The target is a pacifastin domain-containing protein from Lobosporangium transversale, and the sequence used here may be just one domain of it.

Target sequence: MKPCVVLCTMLVASLAAAYPDYSYKRCIKAYGTSSFACDDLCNTCACAPDGLVSTDQACPPYDFKKCKKVKGIGAWPCNAGNNMCRCAPRGVKILVL

The site is a stretch of strands and loops running from target T44 to C59, with Y22 and S35 nearby. The binder is an antibody Fv whose heavy chain (HC) and light chain (LC) are each numbered sequentially.

Starting design: VH: EVQLVQSGAEVKKPGESLRISCKGSGYYFALAPISWVRQMPGKGLEWMGRILPYNSKTNYSPSFQGHVTLSADKSISTAYLQWSSLKASDTAIYYCARRIKVNKILQDSWGQGTLVTVSS VL: DIQMTQSPSSLSASVGDRVTITCRASQSVYNRLNWYQQKPGKAPKLLIYAATKLQSGVPSRFSGRLSGTDFTLTISSLQPEDFATYYCQQDYSDVDTFGQGTKVEIK

At the outset, HC residues lie against target A46, A48 and V53 and form backbone hydrogen bonds with L52 and S54, while HC K101 and LC R32 make salt bridges to target D56. All structures and binding changes described here are computed, not measured.

## Variant 1: HC P33M

The HC P33M variant is predicted to bind far more strongly than the starting design. Proline at this CDR-H1 position has no lasting contact with the target, whereas methionine lies against target T55, D56 and Q57. A longer, flexible side chain seems to reach surface that proline leaves unused, outweighing the loss of HC Y28's contacts with target C47. The change is carried forward.

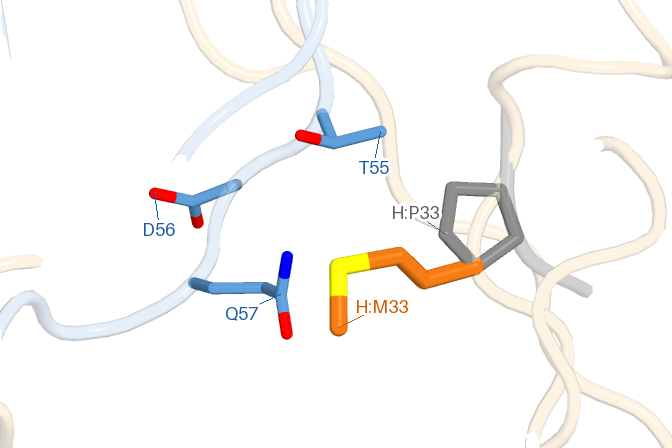
HC P33M beside target T55, D56 and Q57, with the old side chain gray, the new one orange and target residues blue. Here and below, any dashes link polar atoms that lie close in one sampled model; the text follows the consensus of the predictions, so the two can differ.

## Variant 2: HC Y27W + HC K101E

The HC Y27W + HC K101E variant is expected to show much weaker binding than the best design so far. Tryptophan touches target A48 and P49 just as tyrosine does. In CDR-H3, glutamate keeps the backbone hydrogen bond to target S54 but replaces the salt bridge to D56 with like charges at close range. Repulsion is the likely cause, though the changes are not separated.

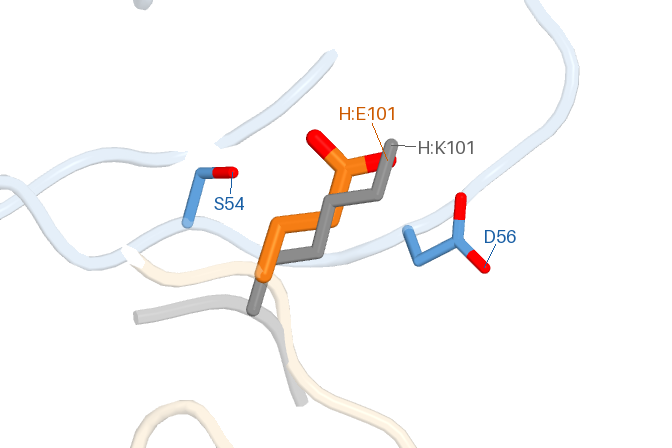
HC K101E with target S54 and D56.

## Variant 3: HC M33Q

HC M33Q leaves the predicted hold on the target about as it was. Glutamine trades methionine's contacts along target T55 to Q57 for a hydrogen bond to the D56 backbone. The side chains are similar in length, suggesting that reach matters more here than polarity. Methionine stays.

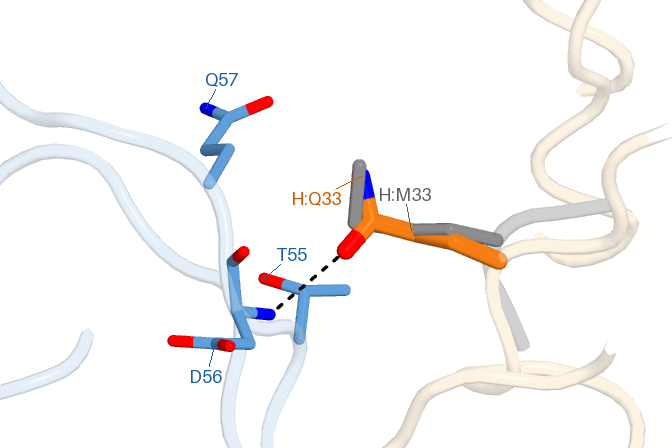
HC M33Q with target T55, D56 and Q57.

## Variant 4: HC I105R + LC Y30R

Against the target, the HC I105R + LC Y30R form is predicted to perform better than the best design so far. Neither residue at HC 105 engages the target steadily. In CDR-L1, arginine donates a hydrogen bond to the backbone of target C59, where tyrosine has no stable contact. That bond is a plausible contributor, but the credit belongs to the pair, and both changes are kept.

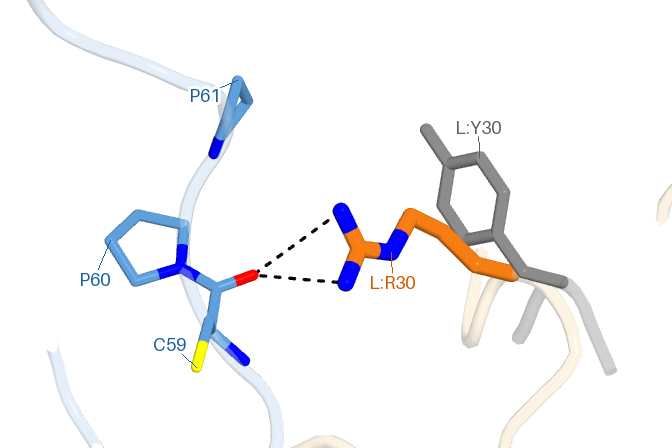
LC Y30R with target C59, P60 and P61.

## Variant 5: LC R32I

LC R32I probably impairs binding severely, according to the prediction. Isoleucine still touches target A58 but cannot supply arginine's salt bridge to D56 or its hydrogen bond to that residue's backbone. HC M33 also loses touch with target D56, and LC Y92 with target A58. The arginine appears to anchor this loop for its neighbours, and it is retained.

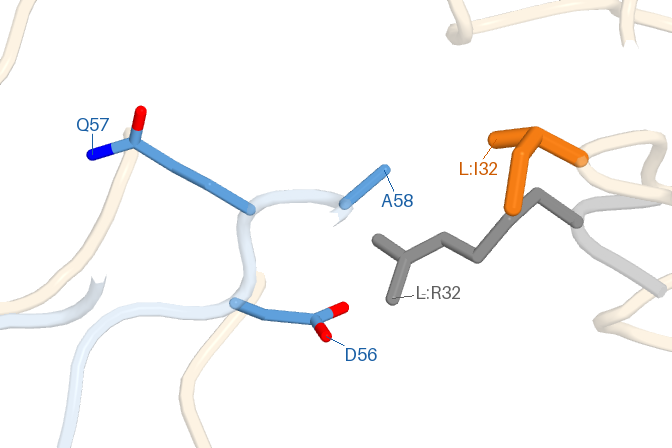
LC R32I with target D56, Q57 and A58.

## Variant 6: HC L31E + HC Y54W + LC R32S

For the HC L31E + HC Y54W + LC R32S variant, we'd expect binding to be far weaker than that of the best design so far. The modelled complex is too uncertain for new contacts to be read. The changes put a charge where leucine nestles among target T44, C45, A46, V53 and T55, remove the CDR-H2 hydroxyl that bonds to target S35, and take away the LC arginine paired with target D56. Any of these could contribute.

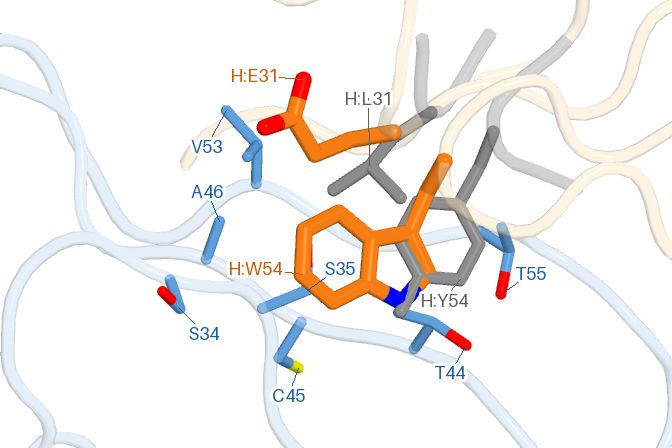
HC L31E and HC Y54W with target S35, T44, A46, V53 and T55.

## Variant 7: HC L31I + HC Y54T + HC K101H

The HC L31I + HC Y54T + HC K101H variant is predicted to bind less strongly than the best design so far. Isoleucine shifts toward target S54 and away from T44, C45 and T55. The short threonine only grazes target S35 and T44, and histidine offers target D56 a hydrogen bond in place of a salt bridge. Neighbouring contacts shift too, and this variant cannot apportion the loss.

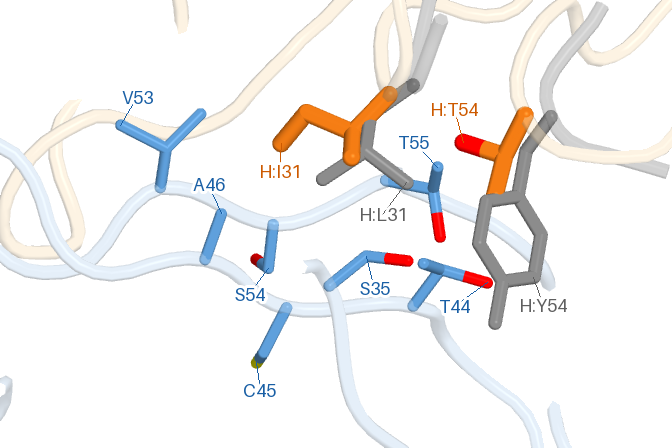
HC L31I and HC Y54T with target S35, T44, A46, V53 and S54.

## Variant 8: HC I100Q + HC N103F

The HC I100Q + HC N103F variant is expected to bind more weakly than the best design so far. Glutamine touches target V53 as isoleucine does, but sets a polar group by a nonpolar one. Phenylalanine gains contact with target Y22 and D50 and keeps the main-chain pairing with L52, yet loses asparagine's additional hydrogen bond to that backbone. HC Y28 also switches its hydrogen bond from target D50 to C47. The added bulk apparently does not repay what the pair gives up.

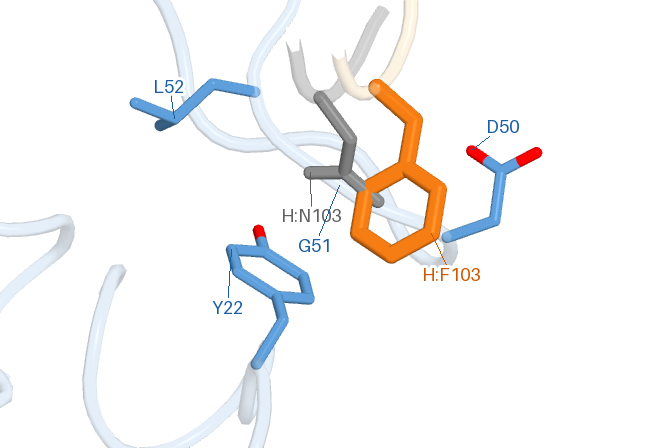
HC N103F with target Y22, D50, G51 and L52.

## Variant 9: HC Y27F + HC D108N + LC V95P

HC Y27F + HC D108N + LC V95P leaves the modelled hold on the target tighter than in the best design so far. None of the new residues touches the target steadily, and position 27 gives up its contact with target A48. HC Y28 moves from target D50 toward A46, and HC I100 leaves target V53. The contacts do not explain the gain, which may come from loop shape or charge. All three changes are carried forward.

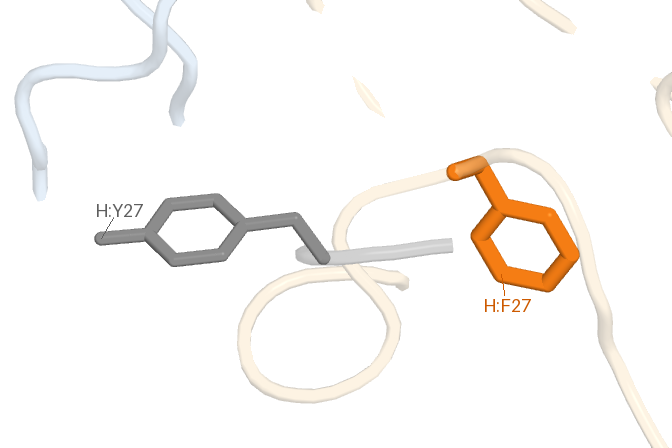
HC Y27F, with the old binder laid onto the new pose and no target residue close enough to be drawn.

## Variant 10: HC K104Y

The HC K104Y form is computed to perform on a par with the best design so far. Tyrosine reaches target Y19 and L52, while lysine makes no persistent contact. Extra contact at this edge of the site seems to add little, and lysine stays.

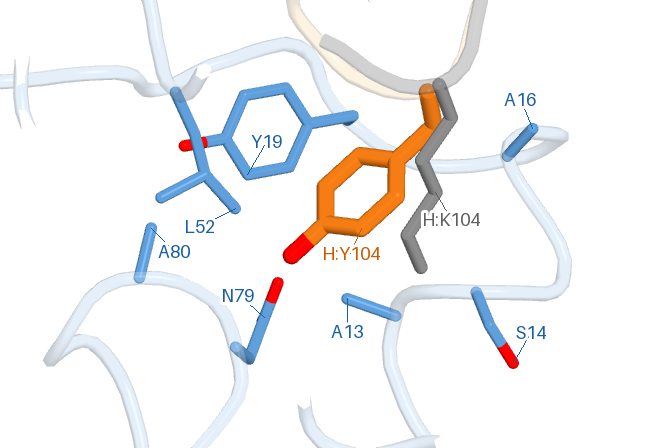
HC K104Y with nearby target residues, including Y19 and L52.

## Variant 11: HC Y54K

HC Y54K probably makes no real difference to predicted binding. Lysine gives up tyrosine's hydrogen bond and contact with target S35 and rests against T44 instead. The S35 bond thus looks replaceable, though tyrosine is kept.

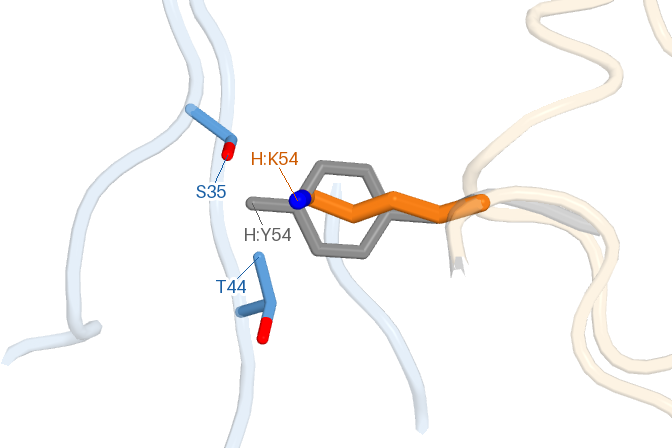
HC Y54K with target S35 and T44.

## Variant 12: HC R99K

For HC R99K, we'd expect binding on par with the best design so far. Arginine makes a salt bridge to target D56 and a hydrogen bond to its backbone, whereas lysine scarcely reaches it. HC K101 and LC R32 may already satisfy that carboxylate. The change is not adopted.

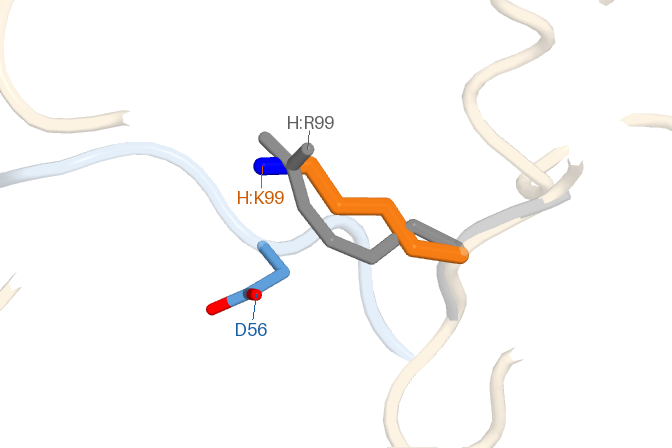
HC R99K with target D56.

## Variant 13: HC R99Q + LC R32V

The HC R99Q + LC R32V variant is predicted to bind far less strongly than the best design so far. Both arginines' bonds to target D56 vanish: glutamine only brushes D56, and valine only brushes target A58. HC M33 again loses touch with target D56. The resemblance to LC R32I points to the LC change as the likelier cause.

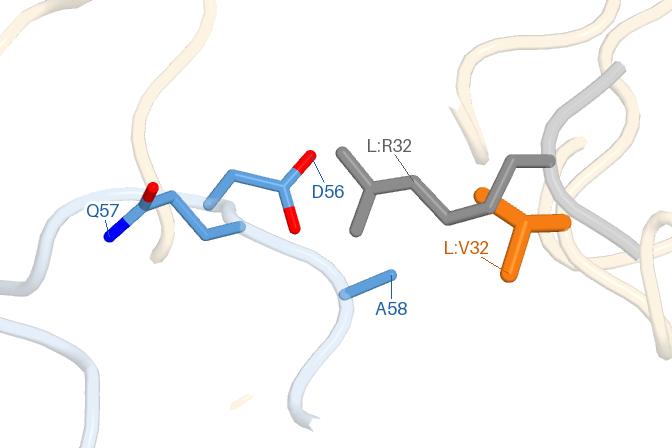
LC R32V with target D56, Q57 and A58.

## Variant 14: HC K101H

The HC K101H variant is predicted to show weaker binding than the best design so far. Histidine preserves the backbone pairing with target S54 and hydrogen-bonds to D56, but being mostly neutral, it forms no salt bridge. A new bond from HC N103 to the target D50 backbone does not compensate. Together with the glutamate variant, this suggests that the position needs positive charge.

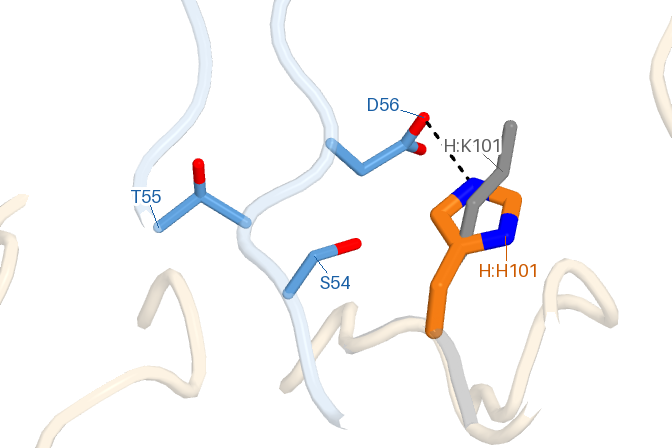
HC K101H with target S54, T55 and D56.

## Variant 15: HC R99Y

HC R99Y leaves the predicted hold essentially unchanged. Tyrosine has no regular target contact, so arginine's interactions with target D56 are all lost, while HC Y54 picks up target T44. As with lysine here, the salt bridge seems dispensable. Arginine remains.

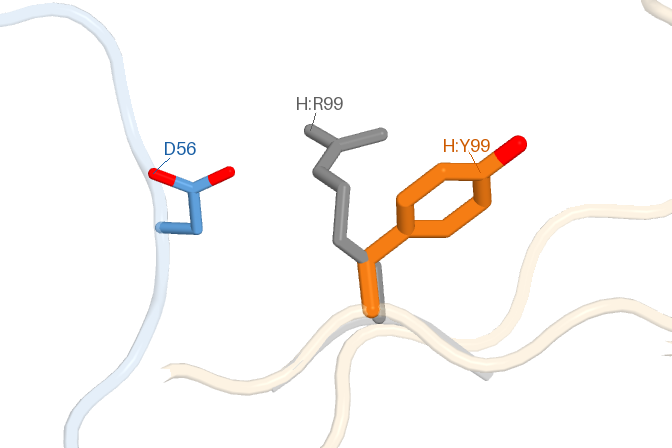
HC R99Y with target D56.

## Variant 16: HC L31I

The HC L31I form is predicted to perform worse than the best design so far. Isoleucine keeps target T44 and V53 and gains S54, but loses C45, A46 and T55. The two side chains are equally large and nonpolar, so branching nearer the backbone probably spoils the fit. Leucine stays.

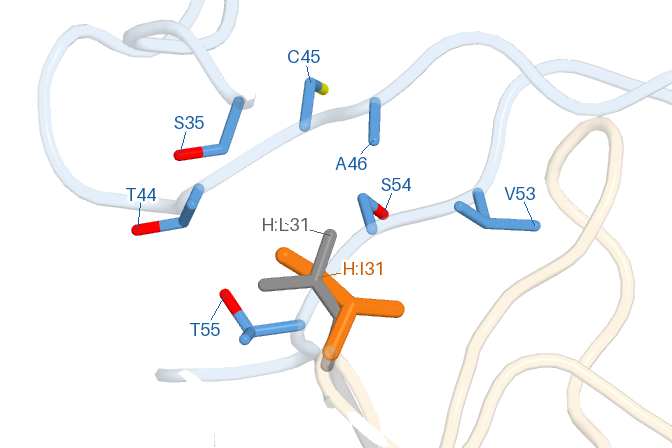
HC L31I with target T44, C45, A46, V53, S54 and T55.

## What the target wants

The best design overall is variant 9, carrying HC Y27F + P33M + I105R + D108N and LC Y30R + V95P. It has a confidently modelled interface and is predicted to bind far more strongly than the start.

Final design: VH: EVQLVQSGAEVKKPGESLRISCKGSGFYFALAMISWVRQMPGKGLEWMGRILPYNSKTNYSPSFQGHVTLSADKSISTAYLQWSSLKASDTAIYYCARRIKVNKRLQNSWGQGTLVTVSS VL: DIQMTQSPSSLSASVGDRVTITCRASQSVRNRLNWYQQKPGKAPKLLIYAATKLQSGVPSRFSGRLSGTDFTLTISSLQPEDFATYYCQQDYSDPDTFGQGTKVEIK

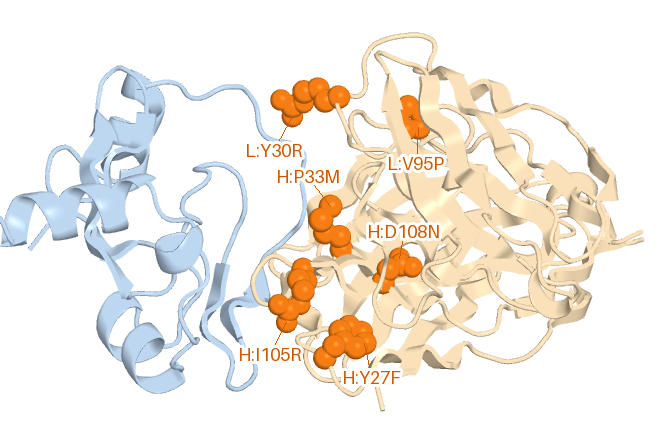
The whole final complex, with the target pale blue, the binder pale orange and side chains that differ from the start as orange spheres.

The predictions favor positive charge aimed at target D56 from particular positions: arginine at LC 32 and lysine at HC 101. HC 99 also meets that aspartate but tolerates lysine or tyrosine. They favor leucine at HC 31, fitted against the target's T44 to A46 and V53, and a long side chain, methionine or glutamine, at HC 33. Hydrogen bonds to the target backbone from HC 101, HC N103 and LC R30 accompany the best design, although their separate worth is untested. HC 54 and HC 104 allow some variation.

The predictions argue against uncharged residues at LC 32, histidine or an acid at HC 101, isoleucine at HC 31 and proline at HC 33. A substitution that merely adds contact is not necessarily favored, since charge and shape at the central positions appear to count for more.